A nanobody against the enamine deaminase RidA

Target, RidA from Microbacteriaceae: MTTLTIGPDRQAIVTTLWTPFYESSGVPAAIRDGDVLRATGHTGEDEDLTFSADAAHQIRRTFVNLGGTLQEAGFAWADVVELRSFHVGLRDQAEALQAIADEFLGRPLPAWTAVGVPELWDEGSVVEMSCTAVRRGR

Starting nanobody: QVQLQESGGGLVQPGGSLRLSCAASGSLDNVLQVGWYRQVPGKERELVATIIFNGKTFFADSARGRFTISRGNAKNTVYLQMNNLKPEDTAVYYCWSVKAIFFRIQTWGQGTQVTVSS

Backbone model:
Amino acid sequence: MTTLTIGPDRQAIVTTLWTPFYESSGVPAAIRDGDVLRATGHTGEDEDLTFSADAAHQIRRTFVNLGGTLQEAGFAWADVVELRSFHVGLRDQAEALQAIADEFLGRPLPAWTAVGVPELWDEGSVVEMSCTAVRRGR
Amino acid sequence: QVQLQESGGGLVQPGGSLRLSCAASGSLDNVLQVGWYRQVPGKERELVATIIFNGKTFFADSARGRFTISRGNAKNTVYLQMNNLKPEDTAVYYCWSVKAIFFRIQTWGQGTQVTVSS
């Protein structure tokens, strides 16, 4: 994992798994600005970098993958104040999405916008999430 | 981008071995991953083995312990060593590579038939 200082108290977070995307596109896994973390959209690939045909599995993997970036940046799920999620077939995912989100997020849930989209960046990807986290005083 | 060509398929008895080779028309140095899929008629393609950008390898449960994947000394070749072959391994095997630019761009070979018959 690499952190890049890009200004006073500001870092780009490039996790090991994010390295090829950063090298090719310049987009890091997250930007930390003081106590605020802004995570790039993460998708639901498995450790072998492929996407399951099972949408619930992708939902779980998306939480795991985004959680990995949070953890490596020194943030916890409890620090997440805003979640944005993008879904191919959102309504078919809705029950699984809520159930799996409850495993990672506490109540009250973060401010959350979930939208259906016709496609995501990667073929086979049906869930993508980004977030803002704040760890004030930690 | 690159073109992929498989070789090494054929007919083999159960318990036998085959080594599949994949030649790329150019370098595979900057790819996200390379690997092998297989397809049985009427079924979807399934991942058999892959090497990701950091050198880690992953295998389907059906292949783990029996197959190995490696890259050749030349930067444009990928091998799948298949040992202790079973009739269930009968399929068309495809070489496959993924480049990450803004999104994953996949390249597929034409496929090579592997037949395991008793």

The site has two parts. A helical region of the target presents Thr16, Leu17, Pro20, Phe21, Ser24 and Ser25. Loops supply Thr43, Glu45, the stretch from Glu47 to Phe51, and Trp121, Asp122 and Glu123, so the surface mixes nonpolar and acidic side chains. The nanobody meets it mainly with its three binding loops, CDR1, CDR2 and CDR3. Residues are numbered sequentially along each chain, without an antibody numbering scheme. Every structure and binding effect described here is computed, and none is measured.

1. The first variant combines F58N in CDR2 with F102R in CDR3. The binder's Phe58 lies against Glu47 and Asp48 of the target, and its Phe102 against Ser25 and Trp121. Carrying both replacements, the nanobody is predicted to be a weaker binder than the starting design, which is retained. The variant has no reliable modelled position on the target. Exchanging two aromatic rings for polar groups probably sacrifices contact surface, but the loss cannot be assigned to either one.

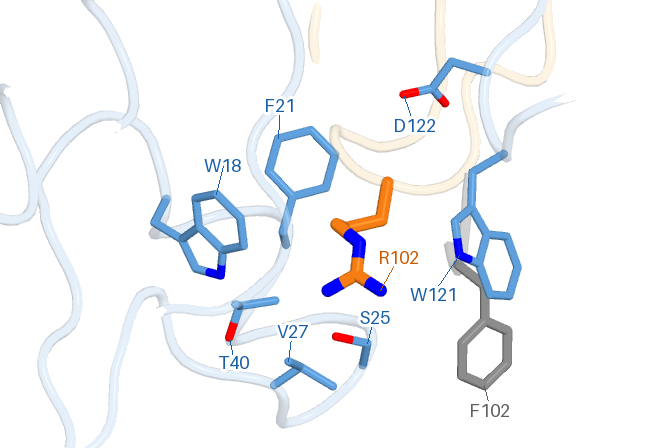
F102R, with the variant laid onto the earlier design's pose, near target residues including Ser25 and Trp121; in the close-ups the old side chain is gray, the new one orange and the target's residues blue. The close-ups each come from a single predicted structure, whose polar contacts are dashed; the text counts only contacts that most of the models share.

2. I101V shortens a CDR3 residue whose only contact is a hydrogen bond from its backbone to the target's Ser24. As a variant of the best design so far, I101V is a weaker binder in the prediction, and Ile101 stays. No dependable arrangement of the complex emerges. Valine has the same backbone atoms to offer, so the contacts do not explain the loss.

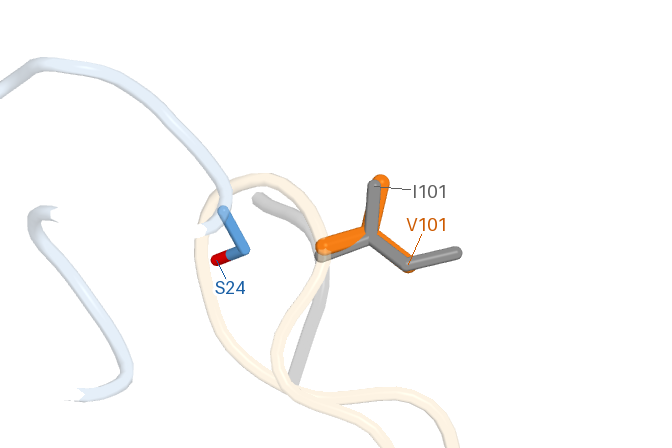
I101V beside the target's Ser24.

3. L32K alters CDR1, where the leucine rests on Pro20, Phe21 and Leu49 of the target. Modelling suggests that, upon L32K, the binder loses affinity, and the replacement is dropped. Its placement on the target becomes uncertain. All three partners are nonpolar, and the likely cost is that of drawing a charged amino group out of water into surroundings that cannot compensate it.

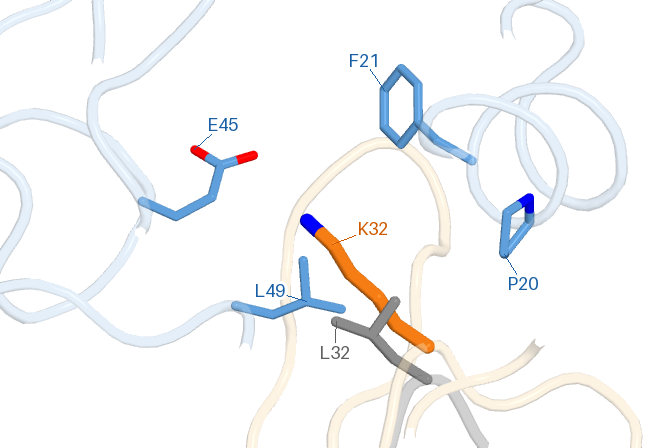
L32K with the target's Pro20, Phe21, Glu45 and Leu49.

4. F103Y adds a hydroxyl to the CDR3 ring that leans on the target's Trp121. In this binder, F103Y is predicted to leave binding about the same, and Phe103 is kept. The tyrosine also meets Trp121 and finds no new partner. The ring seems to provide the contact, with the hydroxyl tolerated but unused.

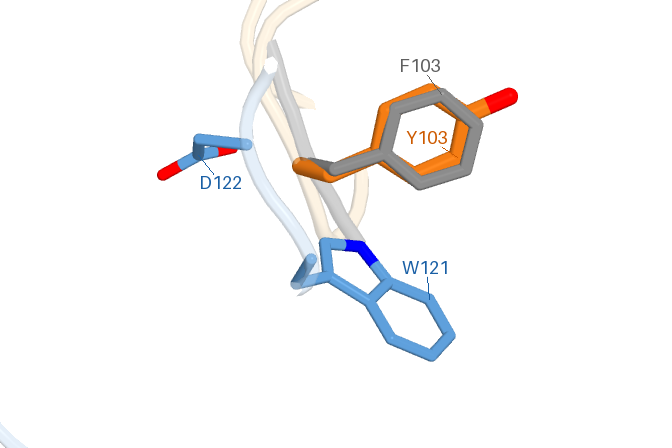
F103Y next to the target's Trp121 and Asp122.

5. I52W in CDR2 is paired with Q106F in CDR3. The binder's Ile52 touches the target's Leu49, while Gln106 only grazes Glu123. Upon these replacements, the complex is expected to form less readily, so neither is carried forward. The model cannot place this variant with confidence. Tryptophan may be too bulky for the space beside Leu49, or phenylalanine may be ill suited to an acidic neighbour; the pair does not distinguish these possibilities.

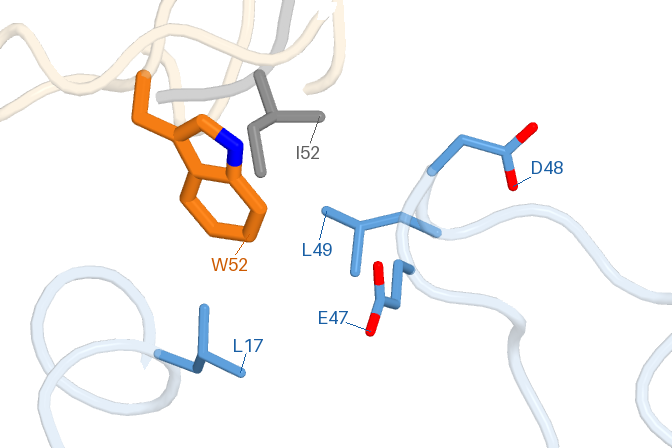
I52W among the target's Leu17, Glu47, Asp48 and Leu49.

6. F53H changes a CDR2 residue that spans Thr16, Leu17, Pro20 and Leu49 of the target. If we introduce F53H, the predicted result is looser binding, and Phe53 remains. The complex has no well-defined geometry. Histidine is flat and aromatic, but it is smaller and much more polar than phenylalanine, and probably makes a poor cover for this largely hydrocarbon patch.

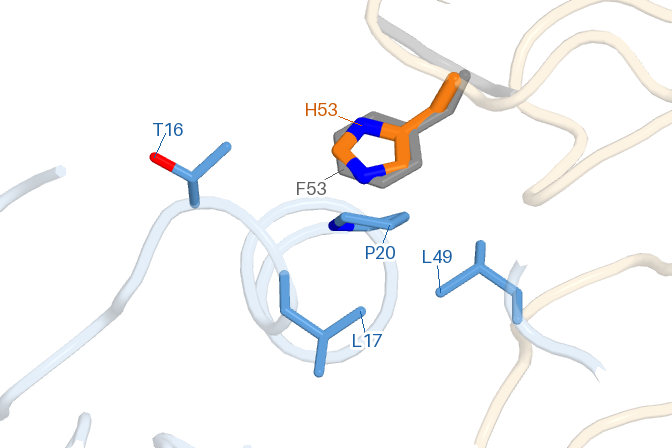
F53H with the target's Thr16, Leu17, Pro20 and Leu49.

7. F103D puts a short acidic side chain in place of the binder's ring at the target's Trp121. Carrying F103D, the nanobody is predicted to bind more weakly than the best design so far, and the replacement is set aside. No trustworthy bound structure results. Unlike tyrosine, aspartate has no ring to lay against the tryptophan, and its charge may also be repelled by the target's neighbouring Asp122.

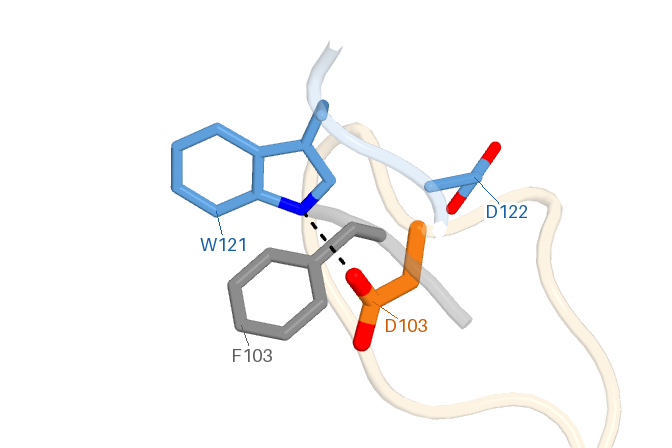
F103D next to the target's Trp121 and Asp122.

8. F102L substitutes an aliphatic side chain for the CDR3 ring that contacts Ser25 and Trp121 of the target. This variant is computed to be a weaker binder than the best design so far, so Phe102 stays. Its bound position is unresolved. Since leucine is also nonpolar, hydrophobicity alone appears insufficient here, and the reach or flat face of phenylalanine probably matters.

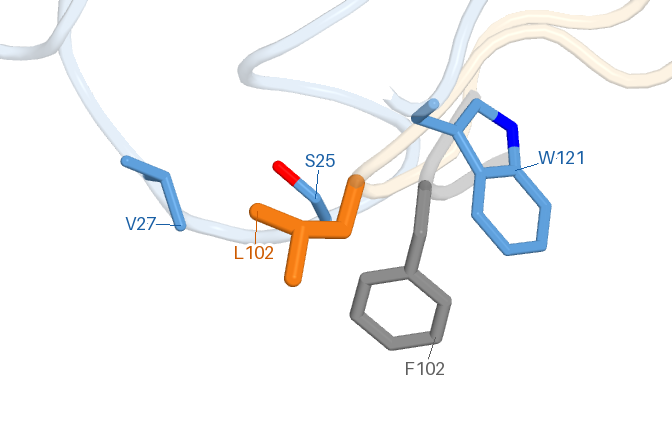
F102L with the target's Ser25, Val27 and Trp121.

9. I101K places a long, positively charged side chain at the CDR3 position where isoleucine bonds to the target's Ser24 through its backbone. Modelling suggests that, upon I101K, the binder gains affinity, and this variant becomes the best design so far. Lys101 keeps the backbone hydrogen bond and adds no contact. A positive charge may suit the acidic target at a distance, but that would not account for the difference between isoleucine and valine. The contacts leave the preference at this position unexplained.

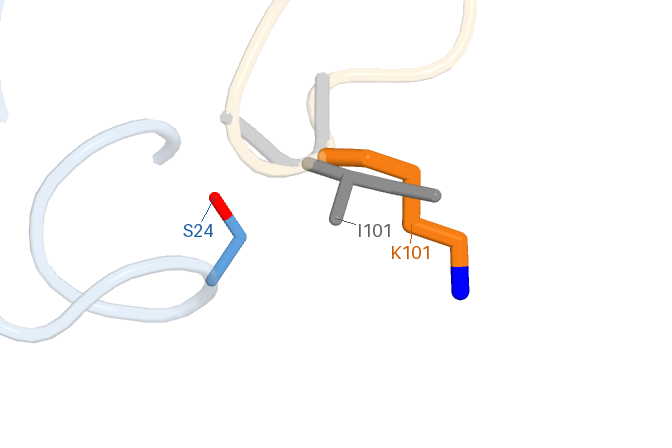
I101K beside the target's Ser24.

10. F53G removes the CDR2 side chain that, in the Lys101 design, covers Leu17, Pro20 and Leu49 of the target. In this binder, F53G is predicted to reduce binding sharply, and it is discarded. The model finds no convincing way to seat the nanobody. Glycine leaves the nonpolar patch uncovered and may also make the loop more flexible. Together with the histidine variant, this suggests a need for a large hydrophobic group.

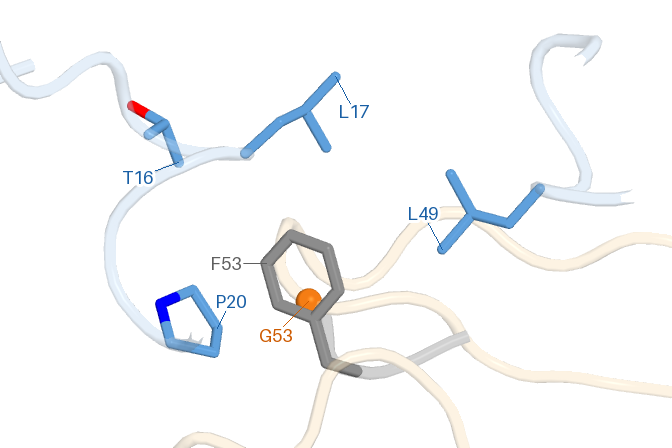
F53G with the target's Thr16, Leu17, Pro20 and Leu49.

11. Q33N shortens a CDR1 amide side chain by one methylene group. The glutamine forms a hydrogen bond to the backbone of the target's Asp48 and also touches Leu49. Upon Q33N, the complex is predicted to form more readily, and the replacement joins Lys101 in the best design so far. Asn33 preserves the hydrogen bond but gives up the contact with Leu49. A shorter side chain has less freedom to lose on binding, and may make the same bond at lower cost.

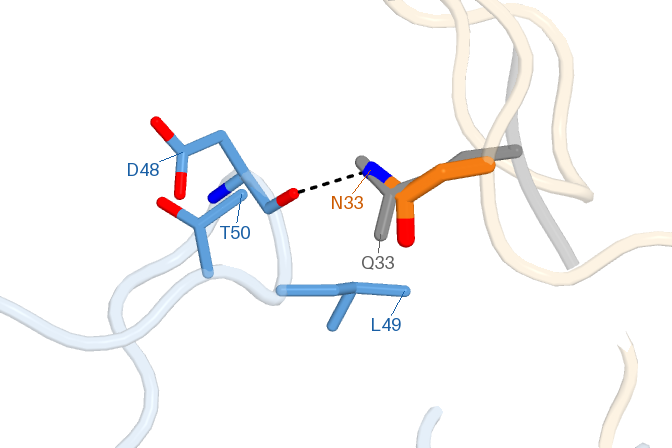
Q33N near the target's Asp48, Leu49 and Thr50.

12. N54D turns an amide into an acid in CDR2, at a position with no persistent contact with the target. If we introduce N54D, the model shows essentially steady binding, and the replacement is not adopted at this step. Asp54 likewise has no lasting partner. The side chain probably faces water, where a new charge is easily accommodated.

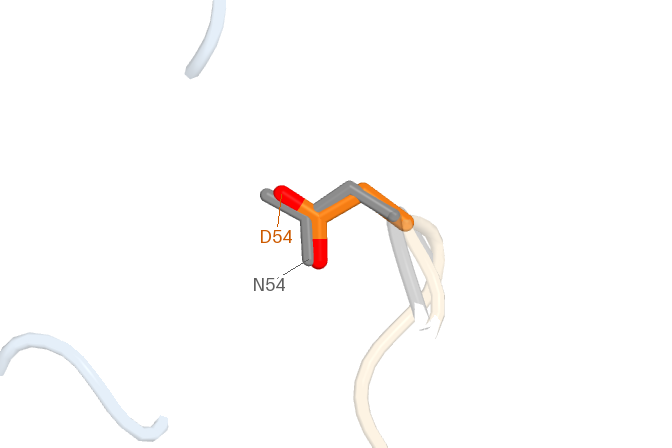
N54D, with no target residue close enough to be drawn.

13. N54D returns, now with F103H. The binder's Asn54 has no regular partner on the target, and its Phe103 lies against Trp121. Carrying both replacements, the nanobody is predicted to be a stronger binder, and both enter the best design so far. Asp54 still makes no steady contact, while His103 remains on Trp121. Because N54D alone changes little, the gain probably comes from the histidine, though it is tested only alongside Asp54. Phenylalanine, tyrosine and histidine all offer the ring that aspartate lacks. The smaller, more polar ring may suit the acidic surroundings, but no new contact explains its advantage.

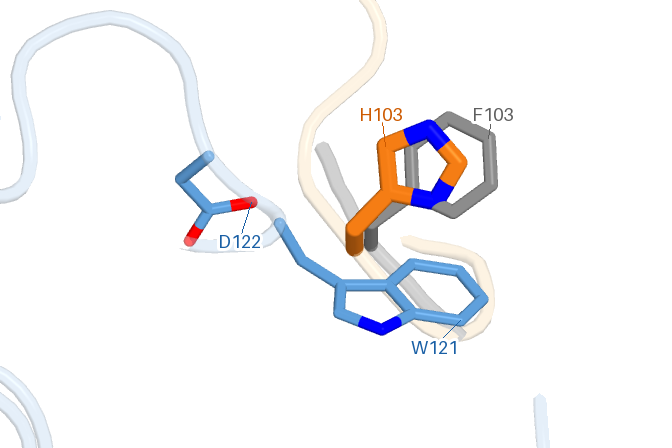
F103H next to the target's Trp121 and Asp122.

14. F53Y in CDR2 is combined with R104N in CDR3. The binder's Phe53 contacts Thr16, Leu17, Pro20 and Leu49 of the target. Its Arg104 lies along Phe21, Phe51 and Asp122, forms salt bridges with Glu45 and Asp122, and bonds to Asp122 through its own backbone. This variant is computed to be a far weaker binder than the best design so far, and both replacements are rejected. No reliable complex is obtained. Asparagine cannot form the salt bridges, and tyrosine brings a hydroxyl to a nonpolar patch; either or both could be responsible.

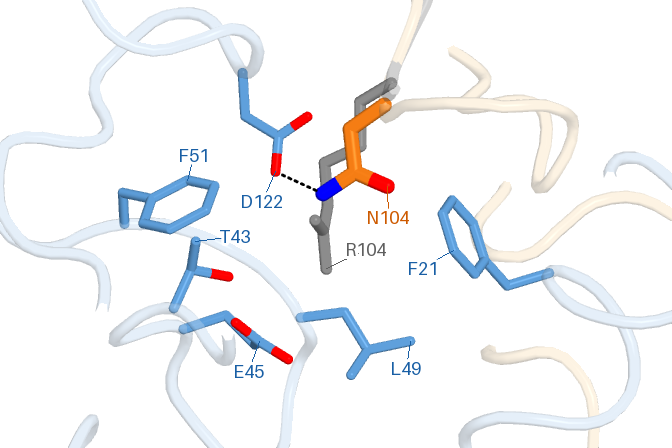
R104N among the target's Phe21, Thr43, Glu45, Leu49, Phe51 and Asp122.

15. N33W installs a bulky indole where the CDR1 asparagine bonds to the backbone of the target's Asp48. Modelling suggests that, upon N33W, the binder loses a great deal of affinity, so Asn33 stays. The nanobody's position on the target is left in doubt. Tryptophan probably crowds this target loop and cannot reproduce the amide's hydrogen bond. The order of asparagine, glutamine and tryptophan is consistent with a narrow space that favors a small polar group.

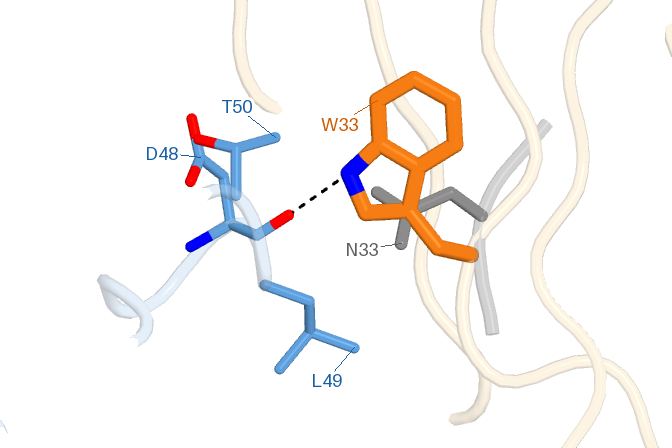
N33W near the target's Asp48, Leu49 and Thr50.

16. R104K keeps the positive charge of the CDR3 arginine, which pairs with the target's Glu45 and Asp122 and lies against Phe21 and Phe51. In this binder, R104K is predicted to reduce binding, and arginine is retained. Lys104 still touches Asp122 and keeps its backbone bond to that residue, and it gains a hydrogen bond to the backbone of the target's Leu49. However, both salt bridges and both phenylalanine contacts disappear. Charge alone seems inadequate: arginine's broad, flat guanidinium group can engage two carboxylates while lying beside aromatic rings, which lysine's compact amino group does less well.

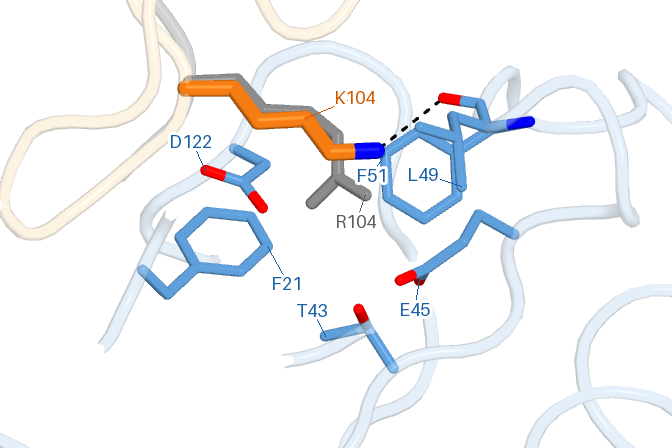
R104K among the target's Phe21, Thr43, Glu45, Leu49, Phe51 and Asp122.

17. L32M in CDR1 is paired with F58Y in CDR2. The binder's Leu32 sits on Pro20, Phe21 and Leu49 of the target, and its Phe58 on Glu47 and Asp48. Upon these replacements, the complex is expected to form about as readily as before, and neither is adopted. Met32 and Tyr58 keep the same partners, and the binder's Phe102 additionally reaches the target's Val27. The pair is probably tolerated because position 32 stays nonpolar and position 58 stays aromatic, although opposing effects could be cancelling.

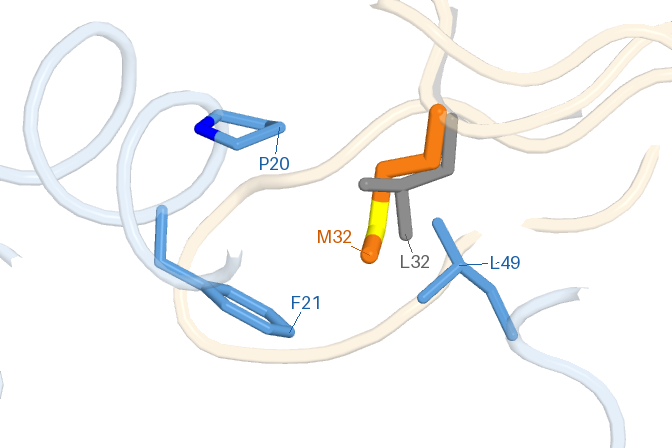
L32M with the target's Pro20, Phe21 and Leu49.

The best design overall is variant 13, which carries Q33N, N54D, I101K and F103H. It is predicted to bind far better than the starting nanobody, and its modelled interface is of moderate confidence. The starting interface is largely preserved, with small additions that include the binder's Trp96 touching the target's Thr50.

Final nanobody: QVQLQESGGGLVQPGGSLRLSCAASGSLDNVLNVGWYRQVPGKERELVATIIFDGKTFFADSARGRFTISRGNAKNTVYLQMNNLKPEDTAVYYCWSVKAKFHRIQTWGQGTQVTVSS

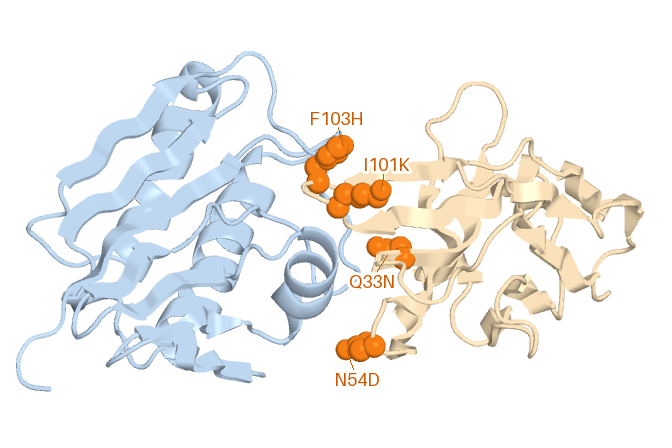
The whole final complex, with the target pale blue, the binder pale orange and the side chains that differ from the start as orange spheres.

The predictions favor a binder that covers the target's nonpolar patch around Leu17, Pro20, Phe21 and Leu49 with hydrophobic side chains: phenylalanine at position 53 and leucine, or possibly methionine, at 32. Charge at 32, and a polar ring or no side chain at 53, are disfavored. At 104 they favor arginine, which joins the target's Glu45 and Asp122 while touching Phe21 and Phe51; even lysine falls short.

The target's Trp121 is best served in these models by two rings, phenylalanine at 102 and preferably histidine at 103, with leucine at the first and aspartate at the second to be avoided. Position 33 calls for a short amide directed at the backbone of the target's Asp48, and bulk there is costly. The backbones of binder residues 100 and 101 bond to the target's Ser24, with lysine preferred and valine disfavored at 101 for reasons that remain unclear. Position 54 accepts either asparagine or aspartate. Isoleucine at 52 and an aromatic ring at 58 are the cautious choices, since those positions are varied only in combination with others.